The target is a YrhB domain-containing protein from Nocardiopsis.

Target sequence: MSQLDRESALAKAEEFLASESKEWKHKDIKIIHDKAFQHEGRLIAPYNTVSYLNTGKMEHGLVGNVPIEVDMETGECEFIDIMKVLDYRDMGYPI

Starting nanobody, numbered sequentially along its chain: QVQLQESGGGLVQAGGSLRLSCAASGTTYIIYIMGWYRQAPGKEREFVATIYFDGYPEYADSVKGRFTISRDNAKNTVYLQMNSLKPEDTAVYYCAVWVYDPRRPGVFEDYWGQGTQVTVSS

The predicted pose of the binder on its target:
């Protein structure tokens, strides 16, 4: 019972994203809460620009961005390895 | 510093075909995504197609079924086969690549070509 709940893990991902994206060209970047999923003790949190999320226009969004992974036990965050994106897609996750 | 060399543009009659190529050089890192965008006069640049390192393609609705994107990872080259061309496909087509640097997770560097003109006459 020491694991984070989903809301707490998403909050950790939001904090991490805000910190890491300070110098990015795009601003207003948000975690896509309803696409986040858990796998083997990790919450996988995709994100994109508010403009893309509101309009669906790929021209306004991030391209190639890899999701954030939150360790549900420790709350530690990192960007996932690019090969994990492919693995999750092959498993059928919405990534 | 990644350099992009586009080729294959030109003038073609409606219903015709063109094949664009874009070769990337100057990096040893994975080019995770390669793609094509286009810009017609007076319009904002729009998405045409992208292809992931594993060969997974995405297309704008306006080109689905007519355009095919592919890549050769050994040559770091992306191709766009454009069939059934229409006058509304007239634009400058830009190659773009997104390079993944494993030393800086989450950071992608995007690089853009100079553009190649595609003109489709009616």
């Amino acid at each position: 019972m020491s694991q984070l709940d989903r809301e707490s893990a998403l909050a950790k991902a939001e904090e991490f994203l805000a910190s890491e994206s300070k110098e990015w060209k795009h601003k207003d970047i948000k975690i896509i809460h309803d696409k986040a999923f858990q796998h083997e003790g990790r919450l996988i949190a995709p994100y994109n620009t508010v403009s893309y999320l509101n309009t669906g226009k790929m021209e306004h969004g991030l391209v190639g961005n890899v999701p954030i992974e939150v360790d549900m036990e420790t709350g530690e965050c990192e960007f996932i390895d690019i090969m994990k994106v492919l693995d999750y897609r092959d498993m059928g996750y919405p990534i | 510093q990644v350099q992009l060399q586009e080729s294959g543009g030109g003038l073609v009659q409606a219903g015709g075909s063109l094949r664009l190529s874009c070769a990337a050089s100057g990096t040893t890192y994975i080019i995770y995504i390669m793609g094509w965008y286009r810009q017609a006069p007076g319009k904002e640049r729009e998405f045409v197609a992208t292809i992931y390192f594993d060969g997974y393609p995405e297309y704008a609705d306006s080109v689905k079924g007519r355009f095919t994107i592919s890549r050769d990872n050994a040559k770091n080259t992306v191709y766009l086969q454009m069939n059934s061309l229409k006058p509304e496909d007239t634009a400058v087509y830009y190659c773009a690549v997104w390079v993944y640097d494993p030393r800086r997770p989450g950071v992608f560097e995007d690089y853009w070509g100079q553009g190649t003109q595609v003109t489709v006459s009616s």

All structures and binding effects described here, however plausible, are computed predictions rather than measurements.

## Variant 1: G106N and F108N

Both mutations lie in the binder's CDR3, where Gly106 grazes target Trp24, Val66 and Phe79, and Phe108 rests on target Gly64 and Val66. The predicted effect on binding, in short: essentially none. Asn106 packs against Trp24 and Phe79, while Asn108 gives up Val66 but hydrogen-bonds to the Gly64 backbone. Gains and losses may cancel, and the starting design remains the parent.

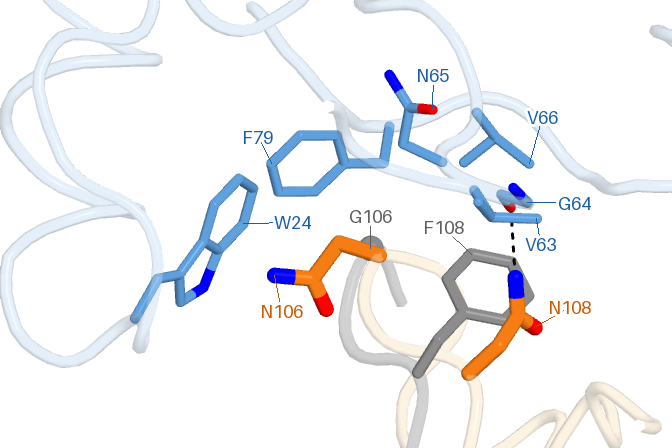
G106N and F108N near target Trp24, Gly64, Val66 and Phe79, with old side chains gray, new ones orange and target residues blue. Dashes in these pictures mark polar contacts in a single prediction; the discussion ignores those that don't recur across predictions.

## Variant 2: Y52F

Tyr52, in CDR2, only brushes target Arg89. With Y52F, predicted binding is about the same. Phe52 lies against target Val85, Leu86 and Arg89, but this extra packing brings no clear benefit. The hydroxyl seems dispensable, and the parent stays.

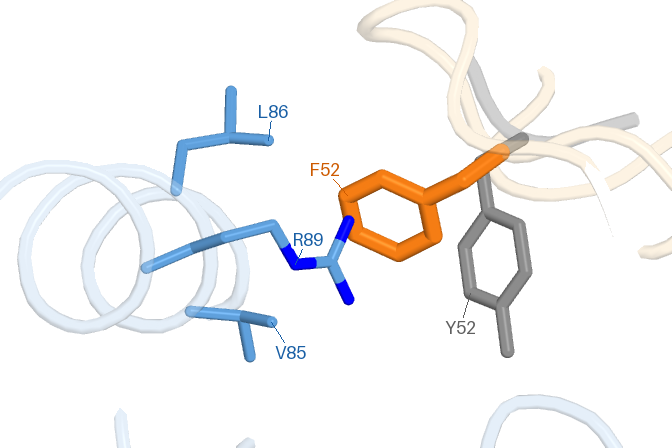
Y52F beside target Val85, Leu86 and Arg89.

## Variant 3: Y56F, W98N, F108W and D110E

Tyr56 in CDR2 grazes target Arg89. In CDR3, Trp98 covers target Val63, Phe108 covers Gly64 and Val66, and Asp110 forms a salt bridge with Lys25. Computed for this set: weaker binding. The variant is dropped, and with no reliable placement on the target, its contacts cannot be read. Removing the large ring from Val63 could be costly, but no mutation can be singled out.

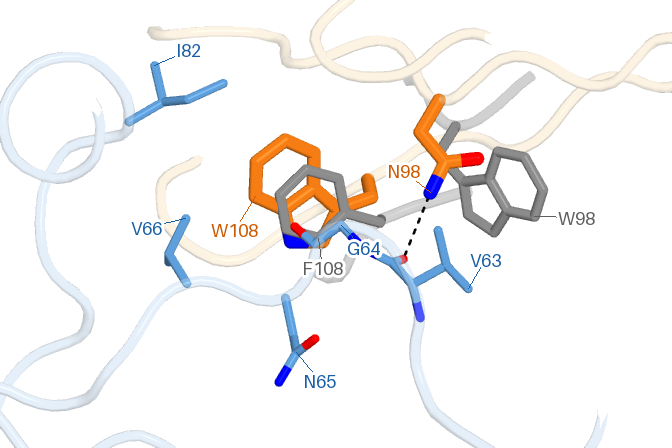
W98N and F108W with target Val63 through Val66 and Ile82.

## Variant 4: Y32F

Tyr32, in CDR1, sits against target Gly64 and Ile82. Compared with the parent, Y32F produces much tighter predicted binding. Phe32 now meets Ile82, Val85 and Leu86 on a target helix. Binder Phe53 also gains target Met83, while binder Pro105 eases off Phe79. Burying a hydroxyl without a partner is costly, so the plain ring probably suits this hydrophobic patch better. This variant becomes the parent.

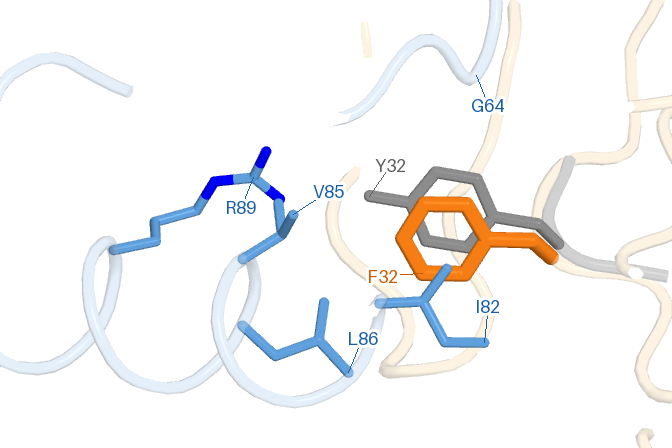
Y32F among target Gly64, Ile82, Val85 and Leu86.

## Variant 5: Y100V

Tyr100, in CDR3, leans on target Ile82. Introducing Y100V is expected to lower binding sharply. Val100 still reaches Ile82, but binder Ile30 loses that residue and binder Phe53 loses target Met83. The large ring may support the surrounding packing in a way that a short, branched side chain cannot. Tyr100 is kept.

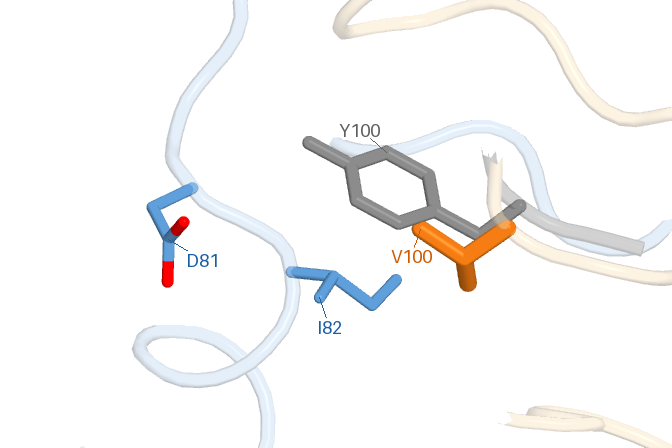
Y100V next to target Asp81 and Ile82.

## Variant 6: D54Y

Asp54, in CDR2, touches target Leu86 and lies near the similarly charged Asp90. Carrying D54Y, the modelled complex appears far less stable than the parent. Tyr54 keeps Leu86 and removes the charge conflict, but binder Phe32 loses Val85 and Leu86, and Ile30 loses target Ile82. The added bulk probably disturbs the fit of CDR1 against the helix, so Asp54 stays.

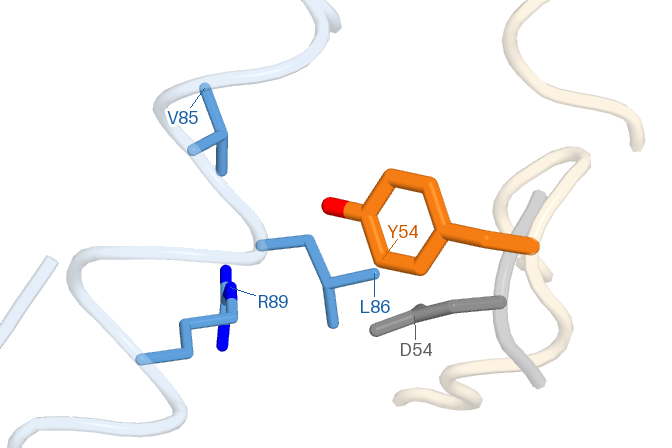
D54Y beside target Val85, Leu86 and Arg89.

## Variant 7: P105I

Pro105, in CDR3, makes only glancing contact with target Phe79. The predicted direction for binding with P105I: steeply downward. Ile105 does pack on Phe79, but binder Ile30 and Phe53 part from target Ile82 and Met83. Proline restricts the backbone, and its likely role in shaping the loop may outweigh a better local contact. The parent is unchanged.

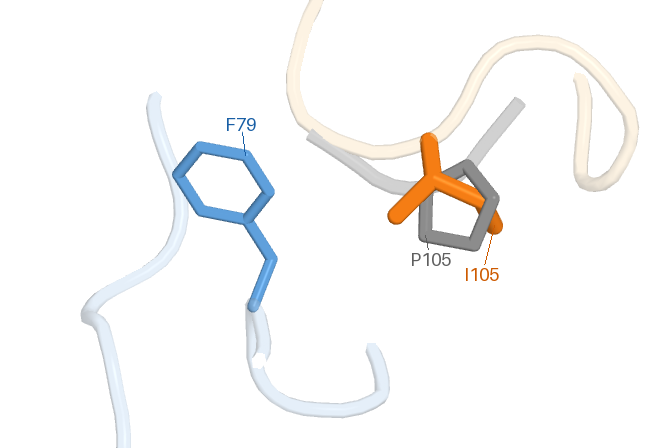
P105I next to target Phe79.

## Variant 8: Y52R and G106Q

Binder Tyr52 skims target Leu86 and Arg89, and Gly106 skims Trp24, Val66 and Phe79. With this pair, predicted binding is largely unaffected. Arg52 hydrogen-bonds to the backbone of target Ile95 but brings positive charge near Arg89, while Gln106 packs on Trp24 and Phe79. Among other shifts, binder Tyr100 gains a hydrogen bond to target Asp81 and Phe32 loses target Leu86. The trades appear to balance, and the parent stays.

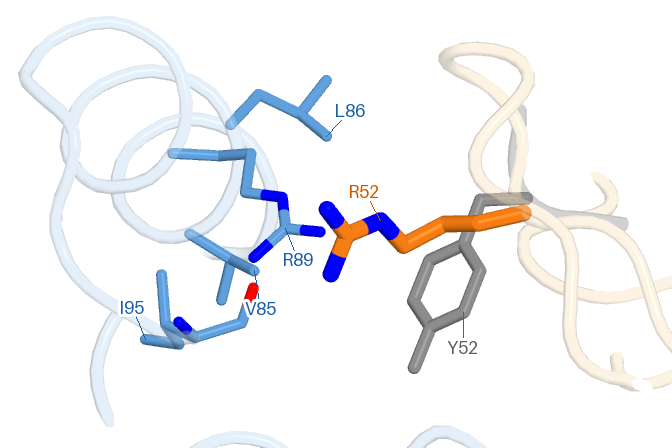
Y52R with target Val85, Leu86, Arg89 and Ile95.

## Variant 9: I33F, Y56F, P105Y and F108Y

In the parent, Ile33 of CDR1 contacts target Val63, Tyr56 rests on Arg89, Pro105 brushes Phe79, and Phe108 spans Gly64, Val66 and Ile82. Computed for these mutations: much weaker binding. No trustworthy arrangement of the complex emerges, and the variant is discarded. Crowding is possible, and replacing Pro105 was costly in variant 7, but the cause remains unresolved.

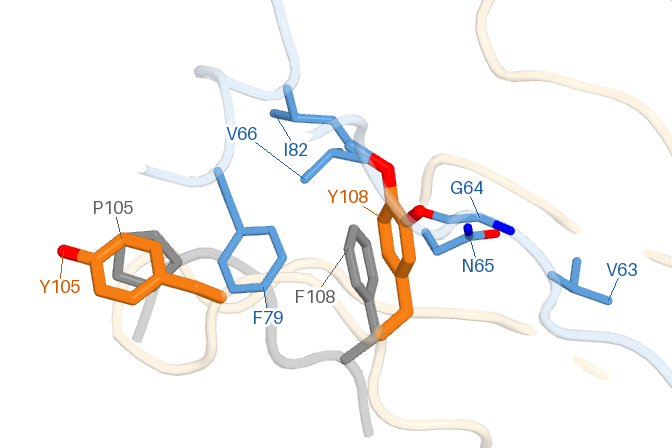
P105Y and F108Y with target Val63 through Val66, Phe79 and Ile82.

## Variant 10: E58M and G106S

Binder Glu58, in CDR2, lightly touches target Met58, and Gly106 lightly touches Trp24, Val66 and Phe79. Relative to the parent, E58M with G106S gives looser predicted binding. The new methionine packs on target Met58, and Ser106 on Trp24 and Phe79. However, binder Ile30, Phe53 and Phe108 lose target Ile82, Met83 and Val66, respectively. The local gains seem to cost fit elsewhere, and neither mutation is kept.

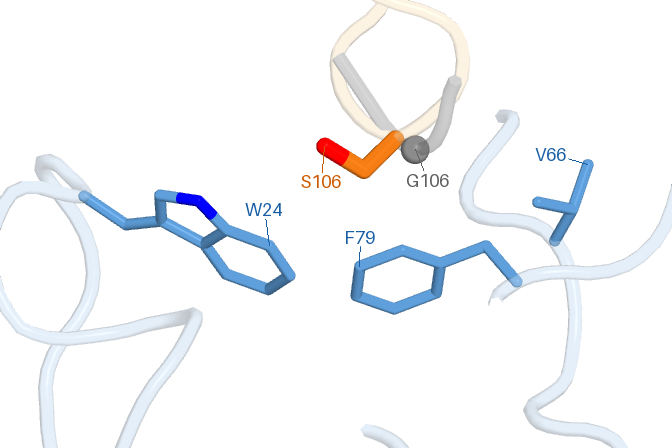
G106S near target Trp24, Val66 and Phe79.

## Variant 11: F32L and F108L

Binder Phe32 covers target Ile82, Val85 and Leu86, while Phe108 covers Gly64, Val66 and Ile82. Introducing both leucines is predicted to lower binding. Leu32 reaches only Gly64 and Ile82, and Leu108 only Gly64. Binder Phe53 and Asp54 also lose target Met83 and Leu86. Reduced coverage of the helix from position 32 would fit variant 4, though the two effects cannot be separated. The parent stays.

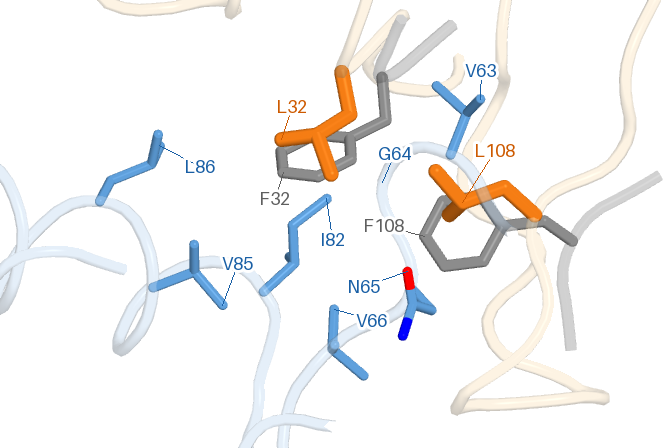
F32L and F108L with target Gly64, Val66, Ile82, Val85 and Leu86.

## Variant 12: Y52E

Binder Tyr52 sits at the edge of target Leu86 and Arg89. Carrying Y52E, the complex is predicted to be less stable than the parent. Glu52 forms a salt bridge with Arg89 and binder Phe47 gains target Glu59, but Ile30 and Phe53 lose target Ile82 and Met83. The ion pair may not repay the cost of stripping water from a carboxylate. Since arginine was tolerated here in variant 8, charge matching is a poor guide to this position. Tyr52 is retained.

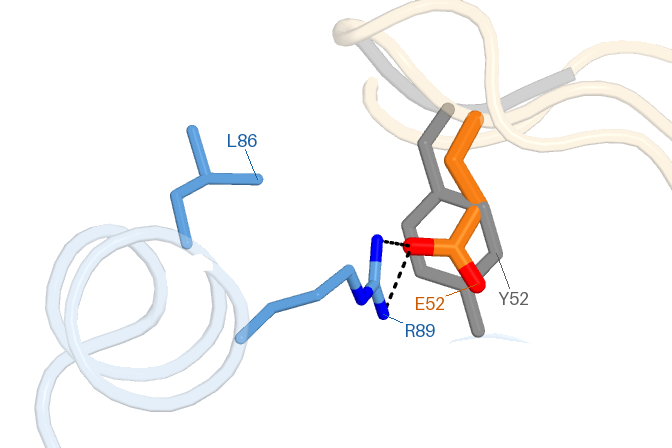
Y52E beside target Leu86 and Arg89.

## Variant 13: E58R and G106M

Binder Glu58 has slight contact with target Met58, as Gly106 does with Trp24, Val66 and Phe79. The computed direction for binding: strongly downward. Arg58 packs on target Met58, and Met106 spreads across Trp24, Asn65, Val66 and Phe79. The contacts lost in variant 10 disappear again. Both variants alter the same positions, so either site could be responsible, and the parent stands.

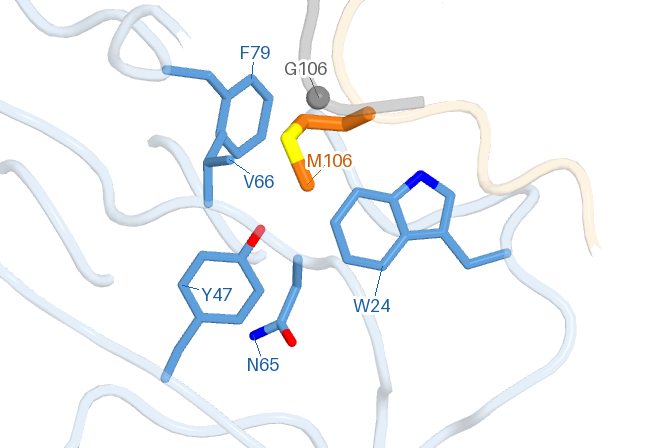
G106M among target Trp24, Tyr47, Asn65, Val66 and Phe79.

## Variant 14: I33V and E109P

Binder Ile33 rests on target Val63, while Glu109 in CDR3 has no persistent target contact. With I33V and E109P, predicted binding improves. Val33 keeps Val63, and Pro109 still makes no lasting contact. Elsewhere, binder Phe32 gains target Gly64, Pro105 settles on Phe79, and the Gly106 backbone hydrogen-bonds to target Tyr47, although Phe53 loses target Met83. A smaller residue at 33 may allow a closer approach, or proline may steady CDR3. Both mutations pass into the new parent.

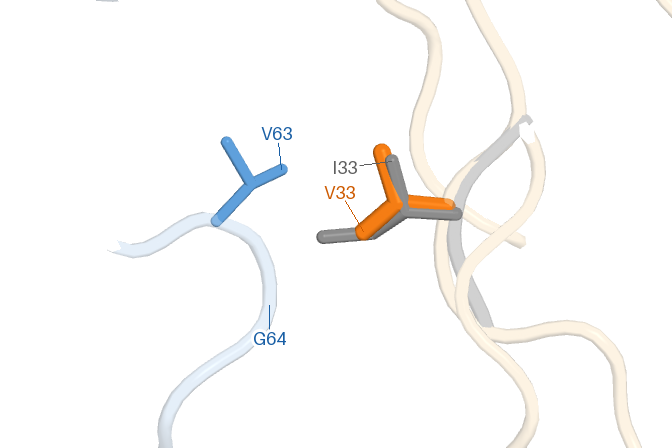
I33V next to target Val63 and Gly64.

## Variant 15: D101S, V107I, F108L and D110E

All four lie in CDR3. Val107 contacts target Trp24, Phe108 contacts Gly64, Val66 and Ile82, and neither Asp101 nor Asp110 engages the target consistently. Computed for this combination: tighter binding. Ile107 stays on Trp24, Leu108 merely brushes Gly64 and Ile82, and Ser101 and Glu110 remain unengaged. These contacts do not explain the gain, though they show that a ring at 108 is dispensable in this setting. This variant becomes the parent.

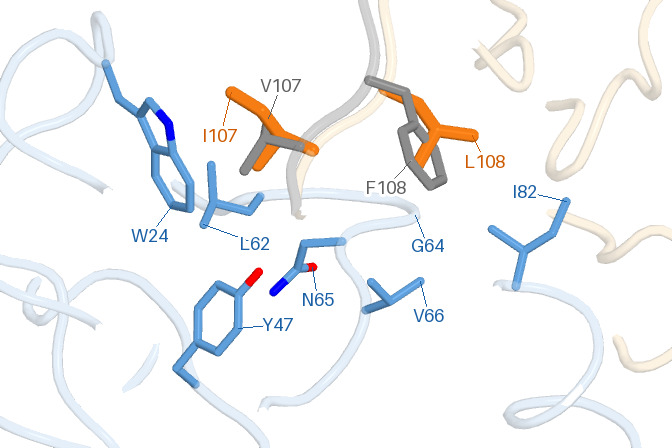
V107I and F108L near target Trp24, Gly64, Val66 and Ile82.

## Variant 16: G106L and L108F

The backbone of binder Gly106 hydrogen-bonds to target Tyr47 and to the Val66 backbone, while Leu108 grazes Gly64 and Ile82. Against the parent, G106L with L108F produces far looser predicted binding. The nanobody shifts on the target: Leu106 bonds to the Asn65 backbone and touches Ile82, and Phe108 moves to Lys25 and His26. Binder Thr50 and Tyr52 pick up target Val63 and Gly64, while Phe32, Val33 and Tyr37 lose target Gly64, Val63 and Glu59. Earlier parents accommodated Phe108, so leucine at the now closely fitted position 106 is the likelier cause, though it is not tested alone. The variant is dropped.

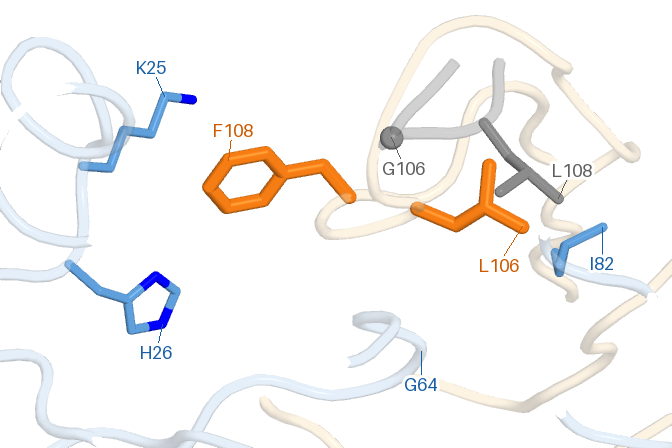
G106L and L108F with target Lys25, His26, Gly64 and Ile82, the old binder overlaid on the new pose.

## What the predictions favor

The best design is variant 15, carrying Y32F, I33V, D101S, V107I, F108L, E109P and D110E. It is predicted to bind far better than the starting nanobody, with a confidently modelled interface.

Final sequence: QVQLQESGGGLVQAGGSLRLSCAASGTTYIIFVMGWYRQAPGKEREFVATIYFDGYPEYADSVKGRFTISRDNAKNTVYLQMNSLKPEDTAVYYCAVWVYSPRRPGILPEYWGQGTQVTVSS

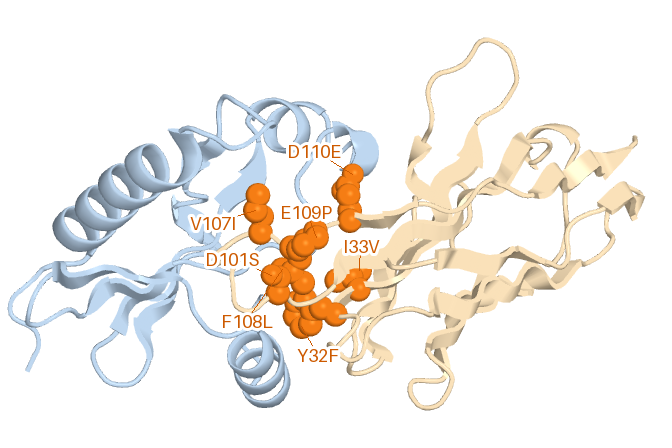
The whole final complex, with the target pale blue, the binder pale orange and side chains that differ from the start as orange spheres.

The predictions favor hydrophobic coverage of target Ile82, Val85 and Leu86. Phenylalanine at binder position 32 gives the clearest single gain, supported by a large ring at 100. Binder Val33 and Trp98 cover target Val63. In CDR2, Tyr52 and Tyr56 rest on target Arg89, Phe53 touches Leu86, and the small, acidic Asp54 pairs with Arg89. Framework residues Tyr37, Glu44 and Phe47 hold target Met58, Glu59 and His60, although no variant tests them.

In CDR3, the favored arrangement has proline at 105 against target Phe79, glycine at 106 with its backbone bonded to target Tyr47 and Val66, and a branched hydrophobic residue at 107 on target Trp24.

The predictions argue against shrinking Tyr100, putting a bulky ring at 54, replacing Pro105 or placing glutamate at 52. Less firmly, they discourage changes at 58 and large hydrophobic residues at 106. A new contact is a poor trade when it loosens the fit elsewhere.